Designing a minibinder against a Paenibacillus nucleotidyltransferase domain-containing protein

A phenylalanine on a strand of the target meets several side chains from the second helix of a 91-residue minibinder. Another phenylalanine, a histidine and a leucine lie nearby, bordered by loops rich in charged residues. The target is a nucleotidyltransferase domain-containing protein from Paenibacillus, and the sequence shown may be one domain of it.

Target sequence: MNEMKGFQKPWFIAGGWVVDIALGRVARQHDDIDICIYREDVKEALRYFEGWDIKVAVPGENRLVDYVQLNDLSLPRYCLHLFREKDFIEVLLTERKENDVLFRKNKEITMSITDFALKDCDGRPYVNPVWQLLYKSSNPRDKDNDDFISCLPIMTDQQKKWLAKGLRIMKPESEWIQRLSS

Starting binder: NKEEELVEKFKEEVKELEKRAEELKERLKNAGEGEKKEIRKELIELFKEAKILLILYRLQFGDDYDDEDQITQEMRSLLREIQELLDEAEN

Predicted complex (target, then binder):
């Protein structure tokens, strides 16, 4: 994460690494590094990554477009795909309305900015793992279920309550809901 | 049907990228410093092509946070191999 050390706005480790960080375990392998920032700070990200090739896509379209040609980062675009030589970073543009962070797949699901990010033992900021688990609950595989079970002992009551509420909206048939009510 | 045809197209593109990675791996075995520099450039381009293909595949068929299907796993394995070859070409 040396690439983000000079970034002057809030940023958080996101994506597939979040559960591993929360559990204090060694990352499973050299997967892509996903970063989350608030969409309102995207212009600072564009300045910070000057010199990188920046590509964006519209979900549902089967193409990536160079940002410099498109010059449009408005919704539904939610990710900057950054290339420089052999380096690759994804920057997720996360919606915030005042003190509430909005879940991309259903904006009625929110989390306060103070709950949205945690810090690991090295002080690195990462997205609250229940946020990532809610994404994983949509058609969960065996490893997603394993991640959920592994996180249960470390979830606070507030995290369990948030995840259960999100699941009732997003996937009311989820077997995870039963495990969260105790 | 159209979805099945598109999936097969992605599989064929993955196989072509794997073939190119294997050819570069073979060239690297006996490469001198000048040839290593050229191989590194080709590996960087291959990495970019593979990453773009993975992004397009996931935009078409998957949630950005879902990484378990077979094509995704094959492409992540390929990307790791390309990185390993890049490390070899730099040393």
């Amino acid at each position: 994460m040396n690439e983000m050390k000079g970034f002057q706005k809030p940023w958080f480790i996101a994506g597939g690494w979040v559960v591993d960080i929360a559990l204090g375990r060694v990352a499973r392998q050299h997967d892509d590094i996903d970063i989350c920032i608030y969409r309102e700070d995207v212009k600072e990200a564009l300045r910070y990554f000057e010199g990188w090739d920046i590509k964006v896509a519209v979900p549902g379209e089967n193409r990536l477009v160079d940002y410099v040609q498109l010059n449009d980062l408005s919704l539904p675009r939610y990710c900057l795909h950054l290339f420089r030589e052999k380096d690759f970073i994804e920057v997720l543009l996360t919606e915030r309305k005042e003190n509430d962070v909005l879940f991309r797949k259903n904006k009625e699901i929110t989390m306060s900015i103070t709950d949205f990010a945690l810090k690991d033992c090295d002080g690195r900021p990462y997205v609250n793992p229940v946020w990532q688990l809610l994404y994983k609950s949509s058609n969960p595989r065996d490893k997603d279920n394993d991640d959920f079970i592994s996180c249960l002992p470390i979830m606070t009551d507030q995290q369990k309550k948030w995840l259960a509420k999100g699941l009732r909206i997003m996937k009311p048939e989820s077997e995870w809901i039963q495990r969260l009510s105790s | 049907n159209k979805e099945e045809e598109l999936v097969e197209k992605f599989k064929e593109e993955v196989k072509e990228l794997e073939k190119r990675a294997e050819e570069l791996k073979e060239r690297l075995k006996n490469a001198g410093e000048g040839e290593k520099k050229e191989i590194r450039k080709e590996l960087i381009e291959l990495f970019k092509e593979a990453k773009i293909l993975l992004i397009l595949y996931r935009l078409q068929f998957g949630d950005d946070y879902d990484d378990e299907d077979q094509i995704t796993q094959e492409m992540r394995s390929l990307l790791r191999e390309i990185q390993e070859l890049l490390d070899e070409a730099e040393n």

All structures and binding effects described here are predicted by computation, and none has been measured. Substitutions always refer to the binder, and each candidate is built on and compared with the current lead, initially the starting design.

1. Q: Binder Ile55, in helix 2, rests against target Leu64, His81 and Phe88. What does I55K do? A: Predicted binding is far weaker, and the substitution is dropped. The lysine forms salt bridges with target Asp32 and Glu90 and still meets His81 and Phe88, but leaves Leu64. Binder Phe47 also loses target Phe88, and binder Leu59 loses target Ala57. The new charge pairs probably cannot repay the disrupted packing and the cost of drawing a charge out of water.

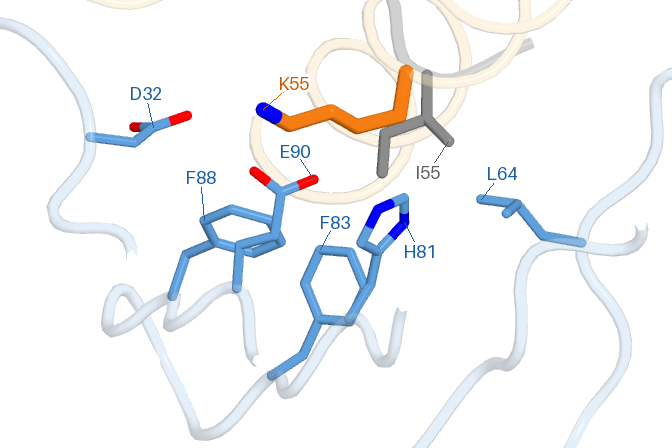
I55K, with the old side chain in gray, the new one in orange, and target Asp32, Leu64, His81, Phe83, Phe88 and Glu90 in blue. These views use one predicted model apiece and draw its polar contacts as dashes; the description keeps to bonds found in a majority of the models.

2. Q: In helix 2, binder Phe47 lies against target Lys86 and Phe88, and binder Leu56 against target Arg63. How does F47E+L56Y fare? A: This candidate is predicted to bind far more weakly and is set aside. No reliable bound arrangement emerges. Glutamate may spoil an aromatic contact, or tyrosine may crowd the target loop, but their effects cannot be separated.

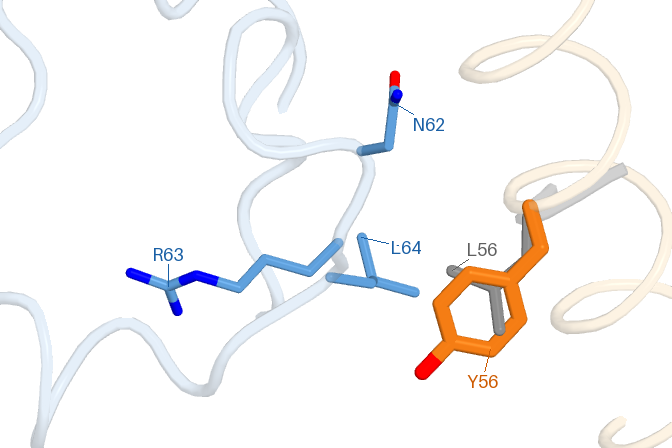
L56Y beside target Asn62, Arg63 and Leu64.

3. Q: Binder Asp64, in the loop after helix 2, has no consistent target partner. What follows from D64E? A: Predicted binding is about the same, so the starting design remains the current lead. The longer side chain only grazes target Asn139, probably too lightly to matter.

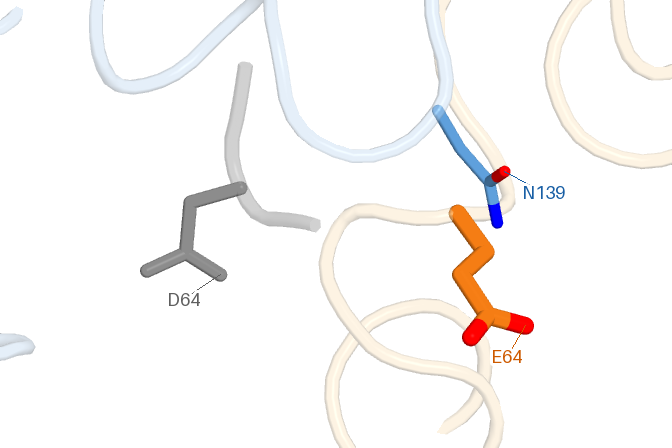
D64E near target Asn139, with the old binder laid onto the new pose.

4. Q: Binder Lys51, in helix 2, pairs with target Asp32 and lies against target Phe83 and Phe88, while binder loop residue Asp66 forms a salt bridge with target Arg141. What is the effect of K51H+D66G? A: The candidate is predicted to bind more tightly and becomes the current lead, carrying both substitutions forward. His51 keeps both phenylalanine contacts, and Gly66 brushes target Lys136 and Asp144. The old salt bridges disappear, as do those from binder Asp67 to target Arg141 and Lys143, and binder Ile52 loses target Phe83. A ring may suit the aromatic patch better than lysine, or glycine may relax a very acidic loop, but neither can be credited alone.

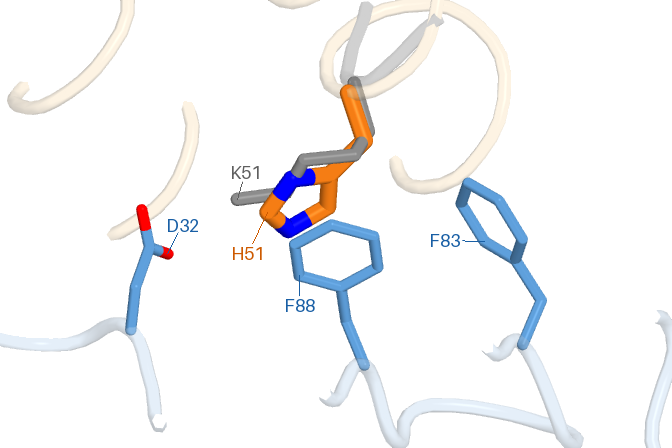
K51H with target Asp32, Phe83 and Phe88.

5. Q: Binder Leu59, in helix 2, contacts target Ala57, while binder loop residue Asp67 now lacks a regular partner. What happens with L59N+D67V? A: The pair is predicted to be harmless, but is not kept. Asn59 only skims target Ala57, Val67 grazes target Lys136 and Arg141, and binder Tyr65 gains a backbone hydrogen bond with target Gln132. The leucine contact may be minor, or its loss may be offset.

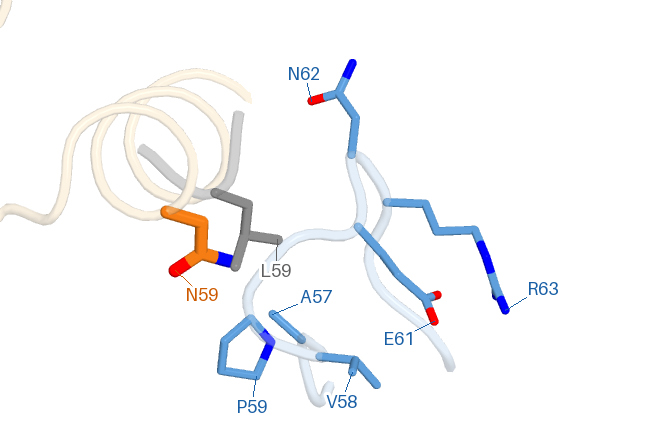
L59N near target Ala57, Val58, Pro59, Glu61, Asn62 and Arg63.

6. Q: Tyr65, in the binder loop, leans on target Asn139. How does Y65P compare? A: Predicted binding hardly changes, and the current lead stands. Proline makes only glancing contact with target Gln132, Lys136 and Asp144, which suggests that the aromatic ring is dispensable here.

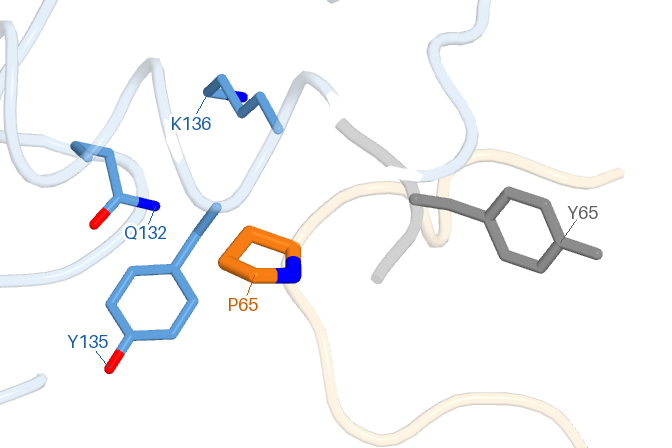
Y65P with target Gln132, Tyr135 and Lys136, the old binder overlaid on the new pose.

7. Q: In the current lead, binder Asp64 forms a salt bridge with target Lys105. What does D64E do in this setting? A: Predicted binding is essentially unchanged, and aspartate stays. The glutamate lies against target Tyr78 and pairs with target Arg104, while binder Asp63 loses its own bridge to that arginine. The loop appears to trade partners without a net gain.

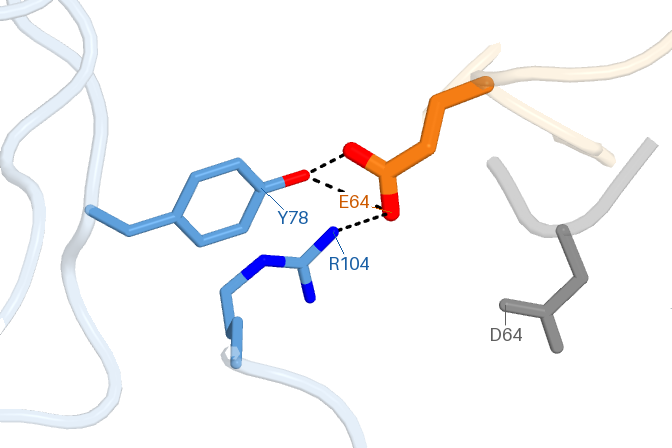
D64E with target Tyr78 and Arg104, the old binder overlaid on the new pose.

8. Q: Binder loop residue Asp63 hydrogen-bonds to target Tyr78 and pairs with target Arg104 and Lys105. Binder Arg76, in helix 3, pairs with target Asp32. What comes of D63W+R76K? A: The candidate is predicted to bind about as tightly as the current lead and is not adopted. Trp63 just reaches target Tyr78, and Lys76 holds no lasting contact. Binder Tyr65, however, settles against target Gly15, Leu92 and Gln132. That packing may compensate, or the lost salt bridges may have been worth little.

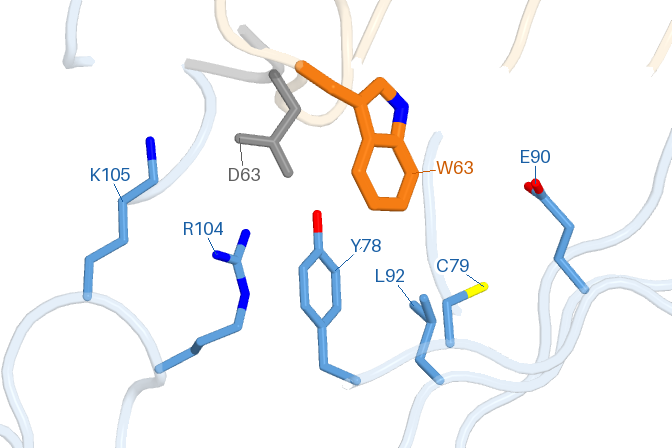
D63W among target Tyr78, Cys79, Glu90, Leu92, Arg104 and Lys105.

9. Q: Asp69, in the binder loop, makes faint contact with target Arg141. What does D69E change? A: Predicted binding stays level, so the substitution is left behind. Glutamate reaches far enough to lie against target Arg141 and form a salt bridge, but binder Asp64 loses its bridge to target Lys105. The gain and loss plausibly cancel.

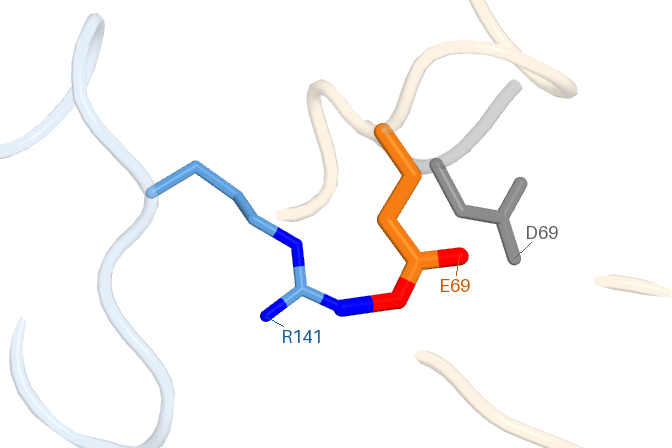
D69E beside target Arg141.

10. Q: In helix 2, binder Ile55 meets target Leu64, His81 and Phe88, and binder Gln60 hydrogen-bonds to target Asn62. How does I55V+Q60E perform? A: Predicted binding is weaker, and neither substitution is kept. Valine touches the same residues as isoleucine, Glu60 has no stable partner, and binder Ile52 regains target Phe83. The smaller valine may fill its space less well, although the lost hydrogen bond or added charge could also contribute.

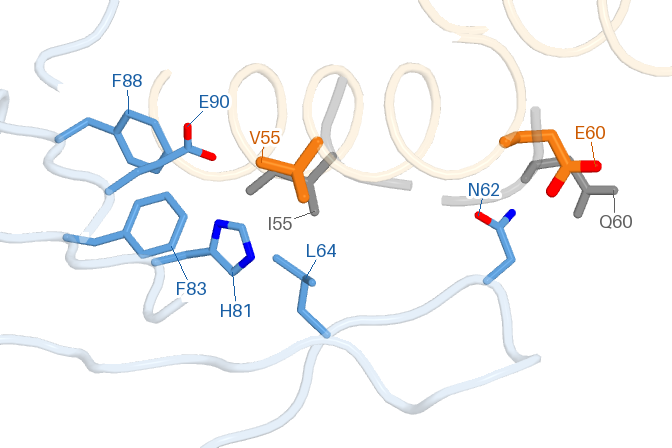
I55V+Q60E with target Asn62, Leu64, His81, Phe83, Phe88 and Glu90.

11. Q: Binder Gln60 has its hydrogen bond to target Asn62. What results from Q60A alone? A: It is predicted to be harmless, and the current lead is retained. Alanine scarcely reaches target Asn62, while binder Tyr65 gains contact with target Gln132 and Tyr135. The hydrogen bond seems expendable, which points to the valine or the glutamate's charge in candidate 10.

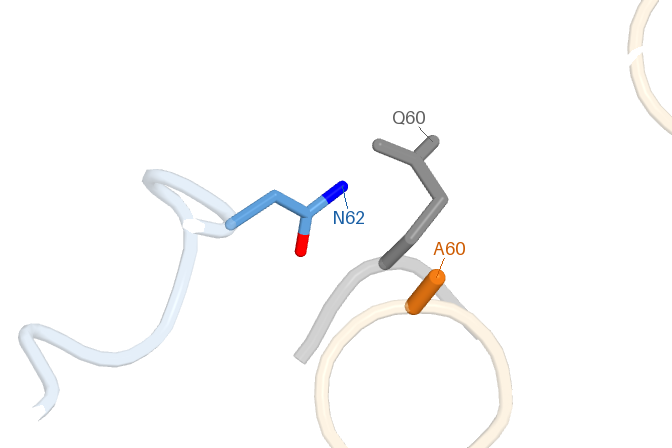
Q60A beside target Asn62.

12. Q: Binder Ile55 sits against target Leu64, His81 and Phe88, and binder Glu90, in helix 3, forms a salt bridge with target Lys86. What does I55E+E90L do? A: The candidate is predicted to bind far more weakly and is discarded. It cannot be placed on the target with confidence. A charge on the largely nonpolar patch is the likely cause, given I55K, but the effect of E90L is not isolated.

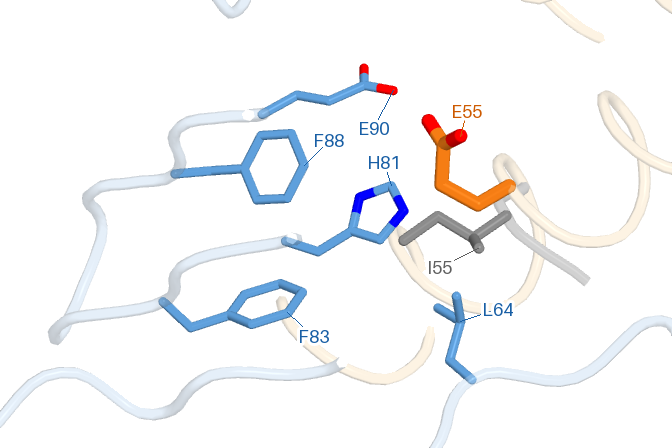
I55E with target Leu64, His81, Phe83, Phe88 and Glu90.

13. Q: Binder Phe61, in helix 2, makes no persistent contact with the target. What follows from F61L? A: The substitution is predicted to be helpful, and this candidate becomes the current lead. Leucine has no regular target partner either. Elsewhere, binder Glu3 gains a salt bridge with target Arg141, and binder Gln60 and Asp63 settle against target Asn62 and Lys105, respectively. Direct contacts do not explain the result, though a smaller side chain might let the helix end and loop sit differently.

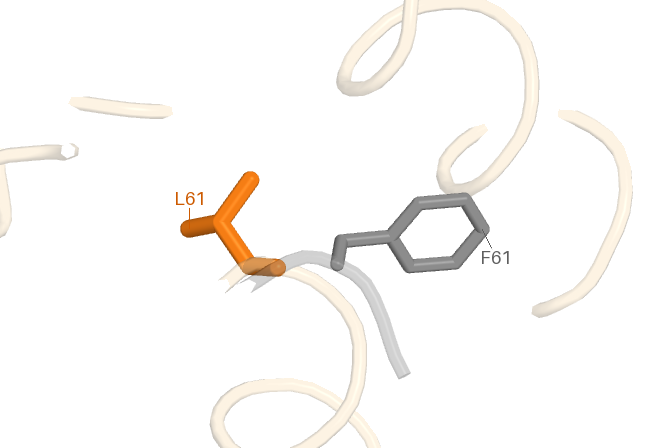
F61L, with no target residue close enough to be drawn.

14. Q: Binder Asp63 engages target Tyr78, Arg104 and Lys105, and binder Tyr65 rests on target Asn139. How does the loop pair D63M+Y65P fare? A: Predicted binding is much the same, and the pair is not carried forward. Met63 finds no lasting partner, while Pro65 meets target Leu92. Binder Asp64 picks up target Arg104 but loses its backbone bond to target Asn139. Binder Glu3 and Glu68 lose target Arg141, and binder Arg80 gains packing against target Arg28. The loop seems to have several comparable arrangements.

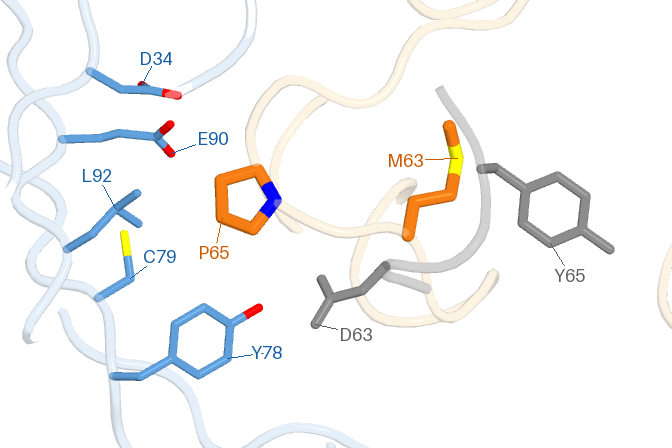
D63M+Y65P with target Asp34, Tyr78, Cys79, Glu90 and Leu92, the old binder overlaid on the new pose.

15. Q: Binder loop residue Asp67 now lies near target Asp144, which is also negative. What is the effect of D67S? A: There is no clear change in predicted binding, so aspartate remains. Serine brushes target Lys136, Asn139, Arg141 and Asp144. Binder Glu68 gains a backbone hydrogen bond with target Asp144, and binder Asp69 meets target Arg141. However, binder Asp63 loses target Arg104 and Lys105, and binder Asp64 loses its backbone pairing with target Asn139. These losses may offset any relief from repulsion.

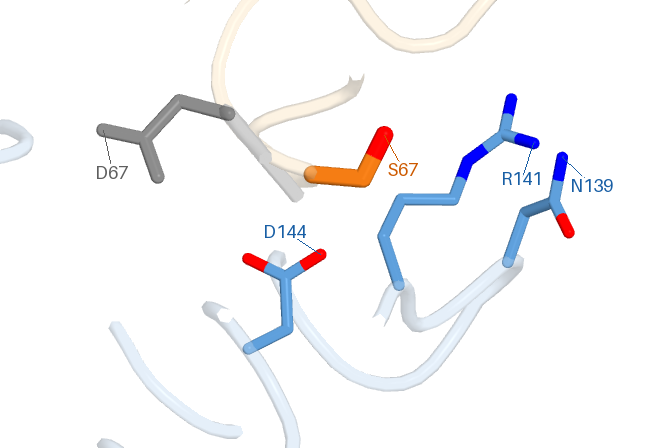
D67S near target Asn139, Arg141 and Asp144.

16. Q: Binder Asp64 now pairs with target Lys105, touches target Ser138 and makes backbone hydrogen bonds with target Asn139. What does D64E do here? A: It is predicted to be harmless, and the current lead stays. Glutamate retains only the backbone-to-backbone bond with target Asn139, while binder Asp67 is no longer close to target Asp144. As in the earlier settings, the length of this acidic side chain appears to matter little.

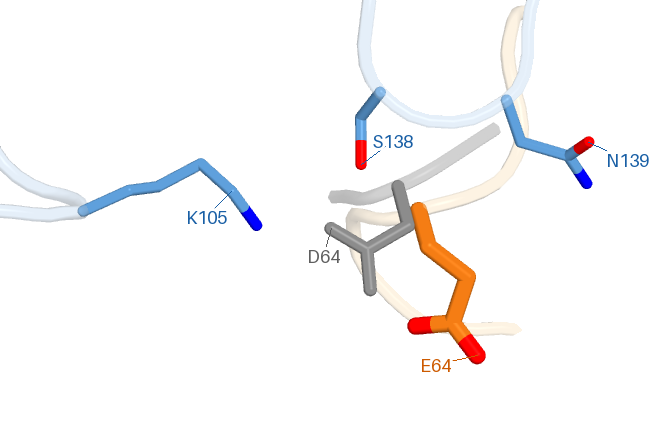
D64E with target Lys105, Ser138 and Asn139.

The best design overall is candidate 13, which carries K51H+F61L+D66G and is predicted to bind more tightly than the start, with a confidently modelled interface.

Final binder: NKEEELVEKFKEEVKELEKRAEELKERLKNAGEGEKKEIRKELIELFKEAHILLILYRLQLGDDYGDEDQITQEMRSLLREIQELLDEAEN

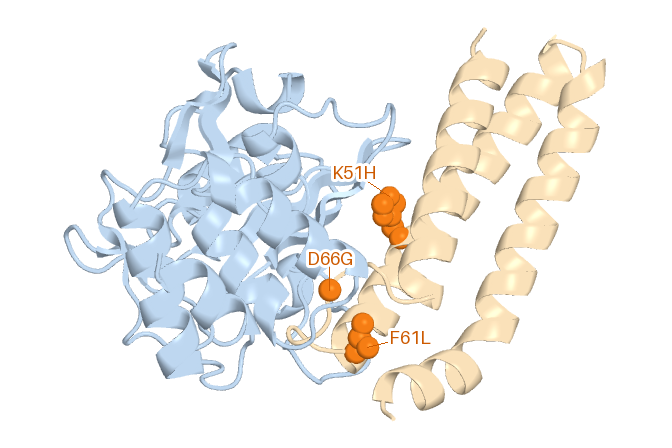
The whole final complex, with the target in pale blue, the binder in pale orange and side chains that differ from the start as orange spheres.

The predictions favor an interface carried by binder helix 2. The clearest preference is for isoleucine at binder position 55, against target Leu64, His81 and Phe88. Binder Phe47 and His51 add rings against target Phe88, and binder Ile52 and Leu56 add nonpolar contact with target Leu64 and Arg63, respectively. Around them, binder Lys48 pairs with target Asp53, and binder Asp87 and Glu90 with target Lys86, though none of these supporting positions is tested alone. The predictions also favor binder His51 together with Gly66, and leucine over phenylalanine at binder position 61.

The main thing to avoid is a charge at binder position 55, even one that makes salt bridges. The pairs F47E+L56Y and I55V+Q60E are also predicted to be harmful. The binder loop accepts varied side chains at positions 63, 65 and 67 and either acid at 64 and 69, but exchanging one loop salt bridge for another brings no predicted gain.